# Side-chain changes in a minibinder against a Luteibacter universal stress protein

Target, universal stress protein from Luteibacter: MFERILILVDGSAASDRAVHVCMDAAAALGSHVYALNVISPLPSVNLLADYLEGNVCFTRVTSHARALLDAAKQAGKAAGVDVSTEYTFDRRPDTVVVARANAHGCDMVVVPGRGKDHPRAFLHDVARNVLMNGEVPVLVCP

Starting minibinder: MIKRLKLEADKDFSVELIKKKGGSKIKLTKNGGAYYFYFKLSKDYSDEDYKSIAKLIKVLAKKTGADNVKVKIIKD

A model of the two together, with the target as the first chain:
């Protein structure tokens, strides 16, 4: 158990604390970490076309996602933990977390207790939905 | 077969098992911050799974600055 851990990252202070807790846990357990950033899409018809056309708002969002995932990778390196990273666009963080946990064979999920744009109750609801639909334990960090 | 965990901690660290339909959680609290570990008690966790959970709880307790946290694995 806890061989592959998915952590949801969003660049908030709570997320940064959760990343460090996750890496300390992974180091102690001998786990691989998969860090996922889920970007909520704007009401836009085609995010891929905006990317291909060099939309400044889209480029800024994806550059920010890469920077926070690079920081997670560096935290893993400092702890001796192997980290893979991904960002993706989705309105349903619980749904994409379940899909990615299954695709990567993750047996635990870590979420921050407060999100960048999410209240505590929402992230606890995400945790319960991931437990029920993904059949994996979920750690919520303060 | 391991059926439960016994948790003991220092004065300023509390550990609670909260049972709910559809899932349970372990709440680890110090100084207003809390970790919540959501899992299904009805799931058939192996003895090794419970040992891994105990190890995680010890790591989390250490992150809160708690000393002398004990996790005992109880078999029936």
């Amino acid at each position: 158990m806890f061989e592959r851990i998915l952590i949801l990252v969003d660049g908030s202070a709570a997320s940064d604390r959760a990343v460090h807790v996750c890496m300390d846990a992974a180091a102690a357990l001998g786990s691989h970490v998969y860090a996922l950033n889920v970007i909520s899409p704007l009401p836009s018809v085609n995010l891929l076309a905006d990317y291909l056309e060099g939309n400044v708002c889209f480029t800024r969002v994806t550059s920010h996602a890469r920077a926070l995932l690079d920081a997670a990778k560096q935290a893993g390196k400092a702890a001796g933990v192997d980290v893979s990273t991904e960002y993706t666009f989705d309105r349903r963080p619980d749904t994409v977390v379940v899909a990615r946990a299954n695709a990567h064979g993750c047996d635990m999920v870590v979420v921050p207790g407060r999100g960048k744009d999410h209240p505590r109750a929402f992230l606890h609801d995400v945790a319960r939905n991931v437990l029920m639909n993904g059949e994996v334990p979920v750690l919520v960090c303060p | 077969m391991i059926k439960r965990l016994k948790l003991e901690a220092d004065k300023d660290f509390s550990v609670e098992l909260i049972k709910k339909k559809g899932g349970s959680k372990i709440k680890l609290t110090k100084n207003g911050g809390a970790y919540y570990f959501y899992f299904k008690l009805s799931k058939d966790y192996s003895d090794e799974d419970y040992k891994s959970i105990a190890k995680l709880i010890k790591v989390l307790a250490k992150k809160t600055g708690a000393d002398n946290v004990k996790v005992k694995i109880i078999k029936d």

All structures and effects described here were computed, by comparing predicted interfaces, and none was measured.

## The binder's fourth strand and helix

The starting design served as the template for Y35F+K40R. Binder Y35 lay against target V21, L139, C141 and P142, while binder K40 touched target L131 and M132 and formed a salt bridge with E135. Predicted binding was essentially unchanged, and the template was kept. F35 retained the tyrosine's partners, suggesting that the ring mattered more than its hydroxyl. R40 gave up the salt bridge but still touched L131 and hydrogen-bonded to the M132 backbone.

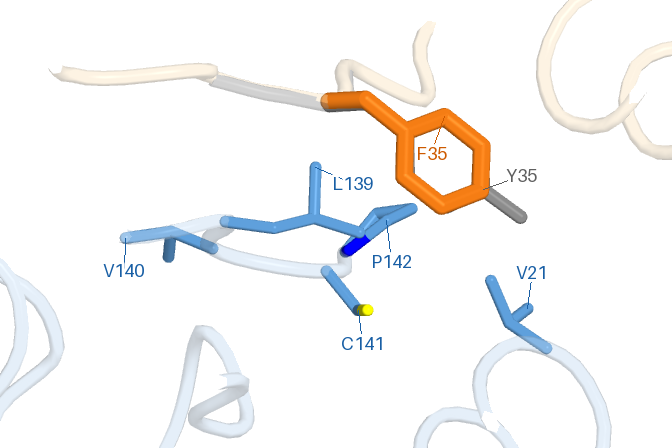
Y35F with target V21, L139, V140, C141 and P142; in the close-ups, the old side chain is gray, the new one orange and the target blue. Throughout, dashed lines are the polar contacts of just the one model drawn; a bond that most other predictions lack is treated as absent in the text.

K40L+L60N removed the same lysine along with binder L60, a helix residue that rested on target L139. Computed binding went down sharply. The mutant could not be placed reliably on the target, so its contacts were unknown. A polar amide would be a poor partner for L139, although the change at position 40 may also have contributed.

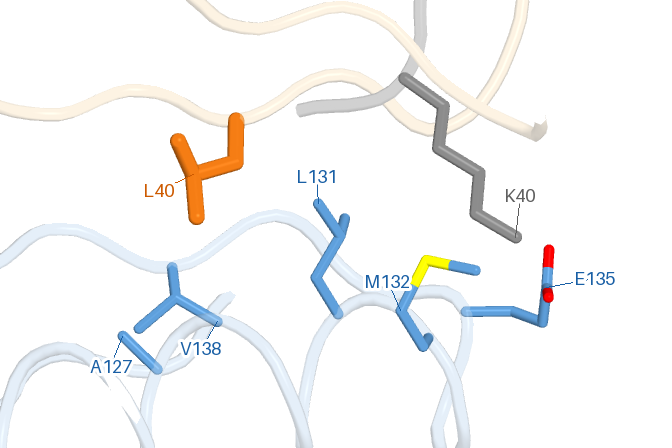
K40L, overlaid on the template's pose, with target A127, L131, M132, E135 and V138.

I53S+L60F altered two helix residues: binder I53, which touched target M1 and F2, and L60 beside target L139. The pair was computed to be strongly unfavorable, and no dependable binding mode emerged. Serine offers little nonpolar surface, and a rigid phenyl ring may not fit where leucine did. Either could also have disturbed the binder's own core.

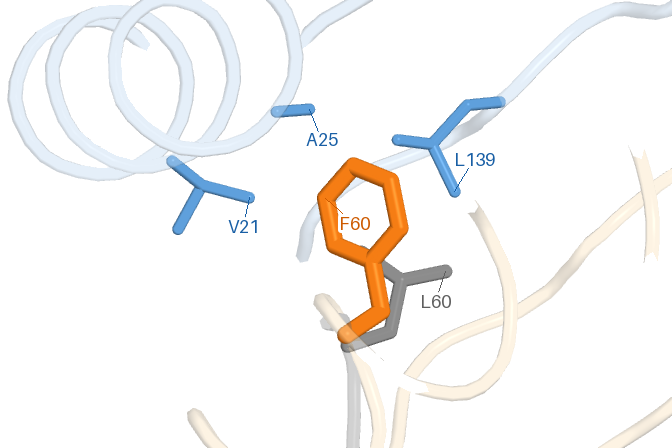
L60F with target V21, A25 and L139.

In Y38V+K63Y, the tyrosine being replaced hydrogen-bonded to target H124, also touched A127, R128 and V140, and paired through its backbone with V138. Binder K63 lay along target V21 and formed a salt bridge with D24. The mutant ranked level with the template, which stayed in place. V38 preserved the backbone pairing and touched target L131, which binder K40 no longer reached, while binder Y36 picked up target F122. Y63 stayed against V21 and hydrogen-bonded to D24 and the backbone of target H20. The new contacts may have offset those lost.

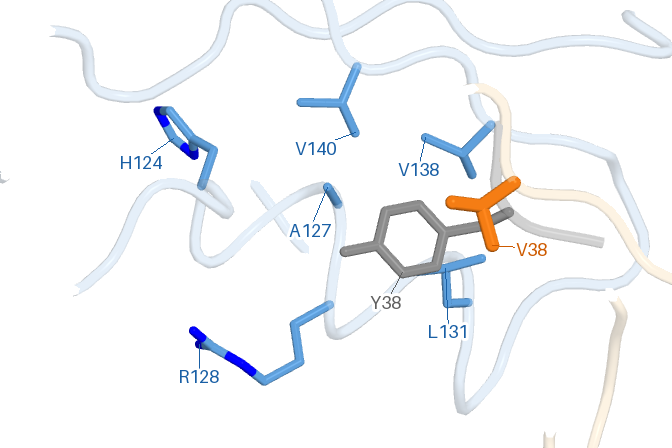
Y38V with target H124, A127, R128, L131, V138 and V140.

F37E+L60I changed two binder residues that shared target L139, with F37 also reaching target F2 and P137. Predicted binding was much weaker, and the binder's position became uncertain. Burying a carboxylate in such a nonpolar patch should be costly. Isoleucine is as hydrophobic as leucine but branches closer to the backbone, and its own effect could not be separated.

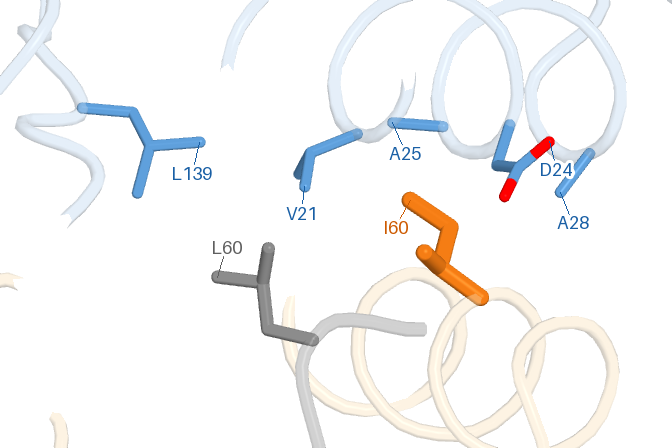
L60I, overlaid on the template's pose, with target V21, D24, A25, A28 and L139.

Y36Q+Y38I replaced two binder tyrosines that touched target H124, Y38 also reaching A127, R128 and V140. Their backbones were hydrogen-bonded to target V140 and V138, respectively. Computed binding hardly moved, and neither change was adopted. Both side chains lost their target contacts, yet the backbone bonds survived. These positions therefore seemed to contribute mainly by pairing with the target's strand, which does not require an aromatic ring.

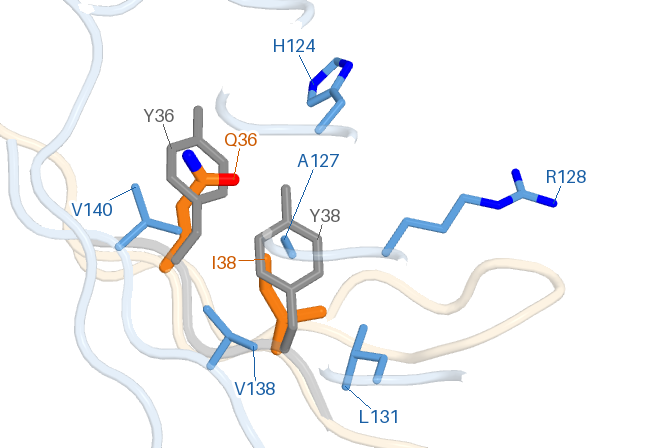
Y36Q and Y38I with target H124, A127, R128, L131, V138 and V140.

F37I+L60W put a smaller residue where binder F37 met target F2, P137 and L139, and a larger one where L60 met L139. This exchange was expected to hurt binding, and it left no trustworthy model of the complex. Both replacements were hydrophobic, so the patch probably demanded a particular shape as well as nonpolar character.

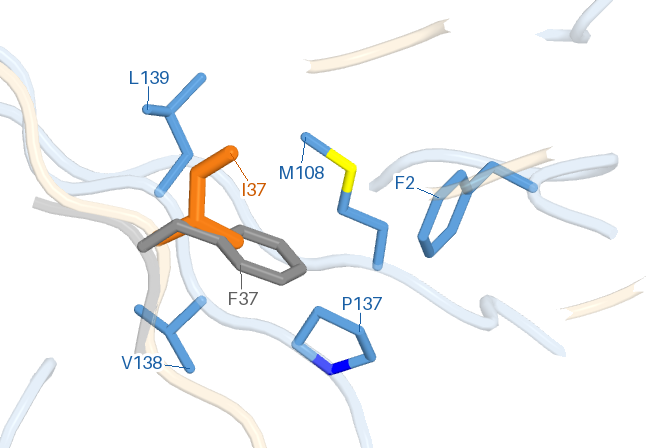
F37I with target F2, M108, P137, V138 and L139.

## The binder's loops and the margins of the site

G22L+Y38Q combined a change at a binder loop glycine, which only grazed target L131 and M132, with replacement of Y38, the neighbor of target H124, A127, R128 and V140. The mutant ranked far lower and had no well-defined placement. Since valine and isoleucine had been tolerated at 38, loss of the ring alone was an unlikely cause. The loop may have needed glycine's backbone freedom, or glutamine may have supported the strand less well than those branched residues.

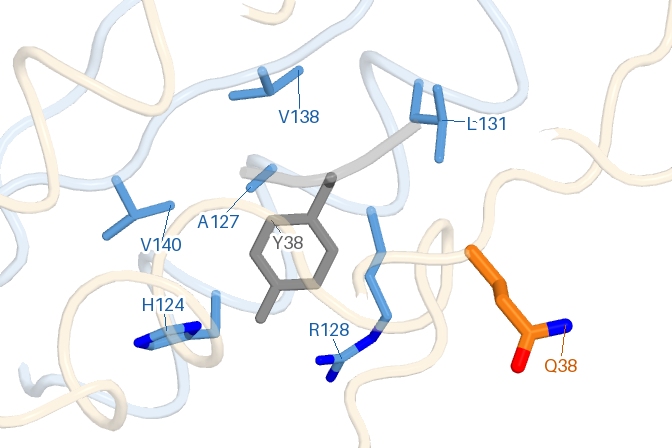
Y38Q, overlaid on the template's pose, with target H124, A127, R128, L131, V138 and V140.

K43V+L60G removed a binder loop lysine that hydrogen-bonded to the backbone of target E135, together with the leucine against target L139. Computed binding dropped steeply, and the binder found no reliable orientation. Glycine would leave a cavity beside L139 and tends to destabilize helices, a plausible explanation that this pair alone could not establish.

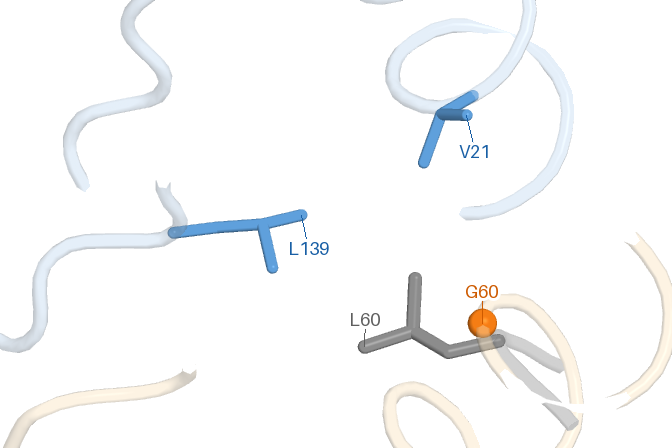
L60G with target V21 and L139.

G23Q+L60S changed a glycine in the binder's third strand, which just brushed target L131, and again the leucine facing target L139. Predicted binding was weaker, with a complex too uncertain to interpret. Small, polar serine would cover L139 poorly. Every mutant that replaced L60 had now ranked lower, though always in company with another change.

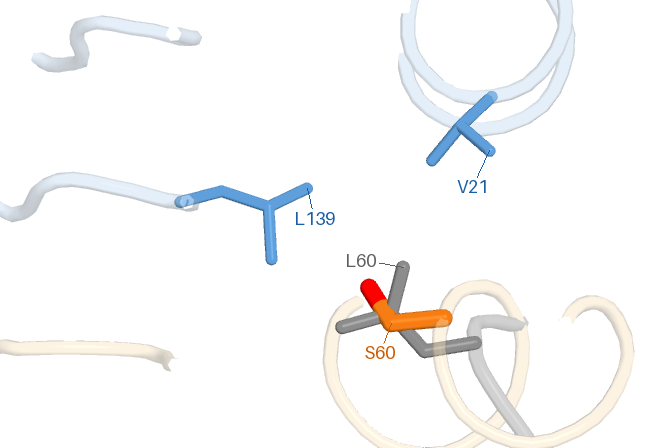
L60S with target V21 and L139.

For G33L+K43V, the original binder residues were a glycine at the fringe of target P142 and the lysine bonded to the backbone of target E135. The combination was computed to be neutral and was not carried forward. L33 settled against P142, while V43 made no lasting target contact. The lysine's hydrogen bond thus appeared dispensable, which pointed toward the glycine as the main liability in K43V+L60G.

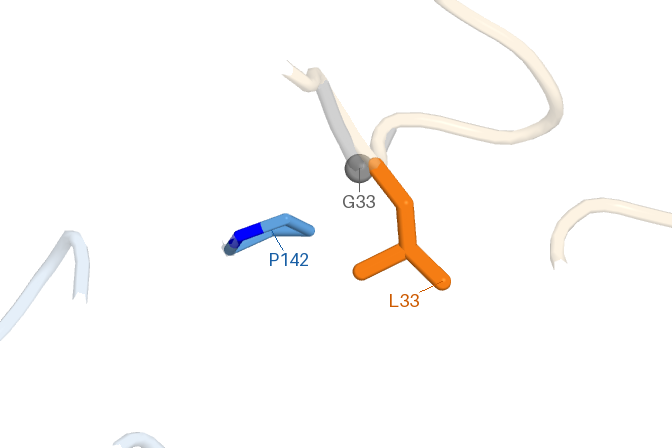
G33L with target P142.

Y35R+D49M replaced the binder ring lying across target V21, L139, C141 and P142, and a helix aspartate touching target M1. This mutant ranked lower. R35 kept only P142, and M49 touched target F2 instead of M1. Binder K40 gained a hydrogen bond to the backbone of target G134, but Y36 lost its backbone bond to target V140, and F37 lost target F2 and P137. A flexible, charged side chain at 35 may have loosened the strand, although D49M could not be excluded as a cause.

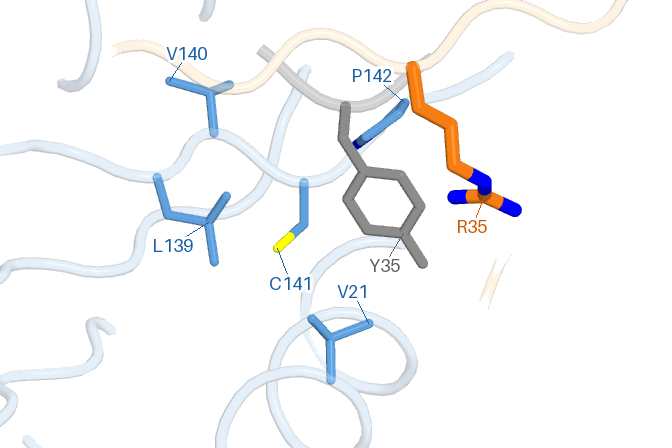
Y35R with target V21, L139, V140, C141 and P142.

## The target's helices and terminal segments

Y45A+K55S shortened binder Y45, which touched target M1, and K55, which lay against target L29. Computed binding stayed about the same, as did the template. A45 had no persistent target contact, S55 only skimmed L29, and binder I53 lost touch with M1. These peripheral contacts apparently contributed little.

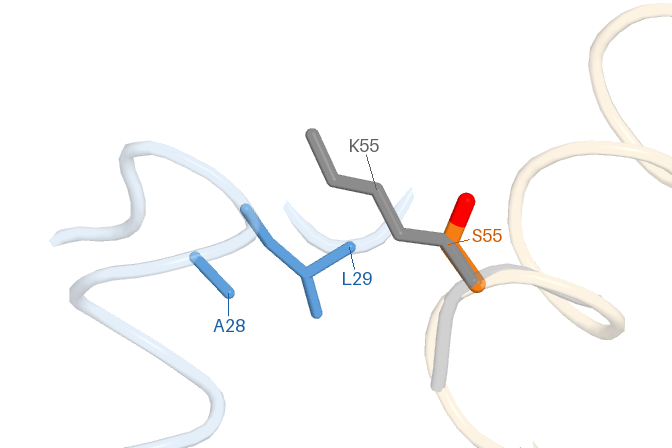
K55S with target A28 and L29.

G23Y+K55L placed larger hydrophobic residues at the binder glycine near target L131 and the lysine against target L29. Computed binding went up, and this mutant became the template. Y23 spread across target R128, L131 and M132, while L55 kept the contact with L29. The ring filled space that glycine had left open, and leucine offered L29 a wholly nonpolar partner. Either or both could have produced the gain.

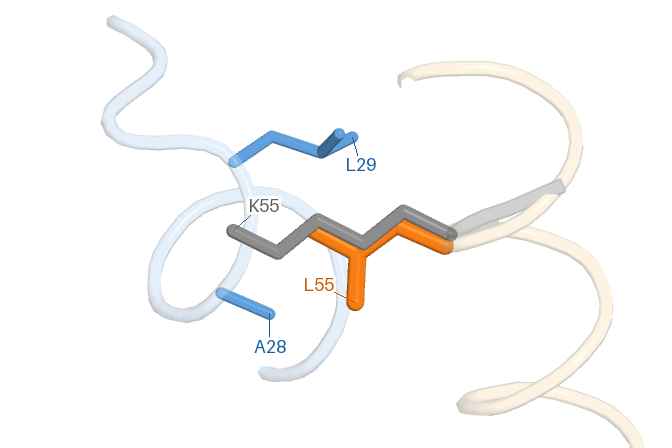
K55L with target A28 and L29.

Y45V+K63M, made on the new template, replaced the binder tyrosine beside target M1 and the lysine that touched target V21 and formed a salt bridge with D24. Predicted binding was neither stronger nor weaker to any clear degree, and the changes were set aside. V45 had no consistent target partner, M63 still lay against V21 and D24, and binder F37 gained target M108. As with the earlier tyrosine at 63, a long side chain seemed to serve without a positive charge.

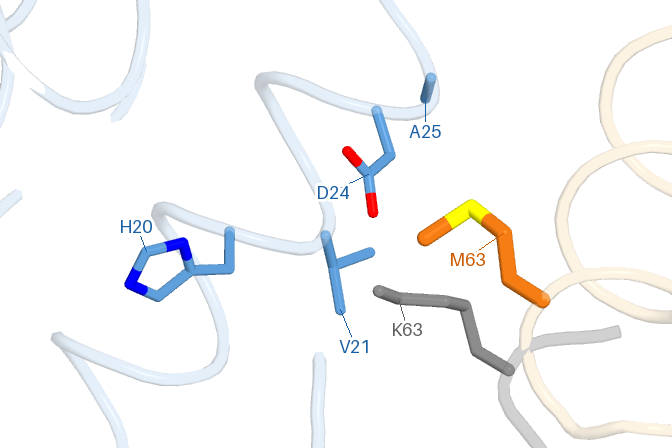
K63M with target H20, V21, D24 and A25.

In K40P+S52K, the outgoing lysine touched target L131 and M132 and formed the salt bridge with E135. Binder S52 touched target M1 and F2 and hydrogen-bonded to the M1 backbone. Predicted binding was much stronger, and both changes entered the template. P40 nestled against target L131, E135, V136 and P137, while K52 kept the hydrogen bond and lay along F2 and L29. Binder F37 exchanged target P137 for M108, Y38 gained target L131, and F39 took up P137. Binder Y23 lost target R128, and Y36 lost target H124. Proline may have fixed the end of the strand in a shape matching the target loop, and lysine's long hydrocarbon stem may have covered more nonpolar surface than serine. Neither change was tested alone.

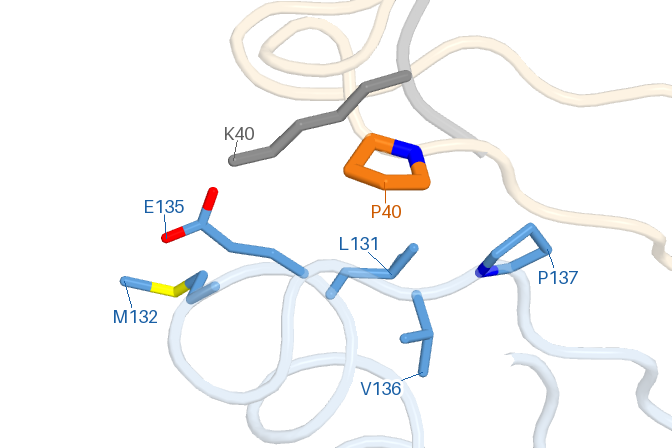
K40P with target L131, M132, E135, V136 and P137.

## The assembled interface

The best design overall carried G23Y+K40P+S52K+K55L. It ranked far higher than the starting design, and its interface was predicted with confidence.

Final minibinder: MIKRLKLEADKDFSVELIKKKGYSKIKLTKNGGAYYFYFPLSKDYSDEDYKKIALLIKVLAKKTGADNVKVKIIKD

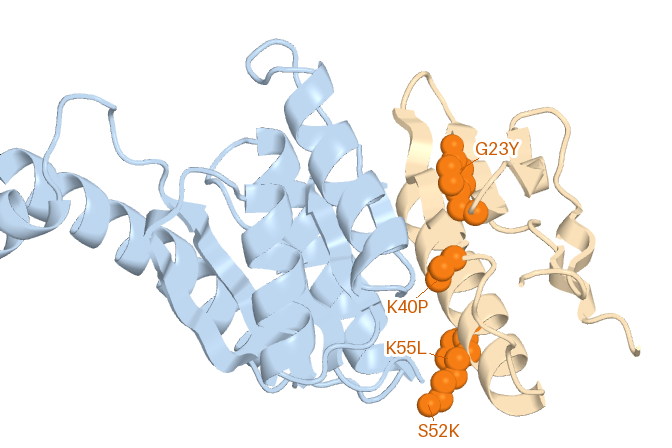
The final complex, with the target pale blue, the binder pale orange and the side chains that differ from the start as orange spheres.

The predictions favored a binder strand paired through the backbones of positions 36 and 38 with target V140 and V138, beside a closely fitted hydrophobic patch. That patch used an aromatic ring at binder 35 against target V21, L139, C141 and P142, phenylalanine at 37 against target F2, M108 and L139, and leucine at 60 against L139. Binder I53 and L56 extended it over target F2, A25 and M108. Around this center, the favored pairs were tyrosine at 23 near target L131 with leucine at 55 against A28 and L29, and proline at 40 against the E135 to P137 loop with lysine at 52 along F2 and L29.

The predictions tolerated glutamine at binder 36, branched nonpolar residues at 38, smaller residues at 43 and 45, and long uncharged residues at 63, and neither salt bridge appeared essential. They disfavored mutants that put a charge at 35 or 37, reshaped F37, or replaced L60 with any residue tried. Those with serine at 53, or leucine at 22 together with glutamine at 38, also ranked lower, although each of these cautions rested on paired changes.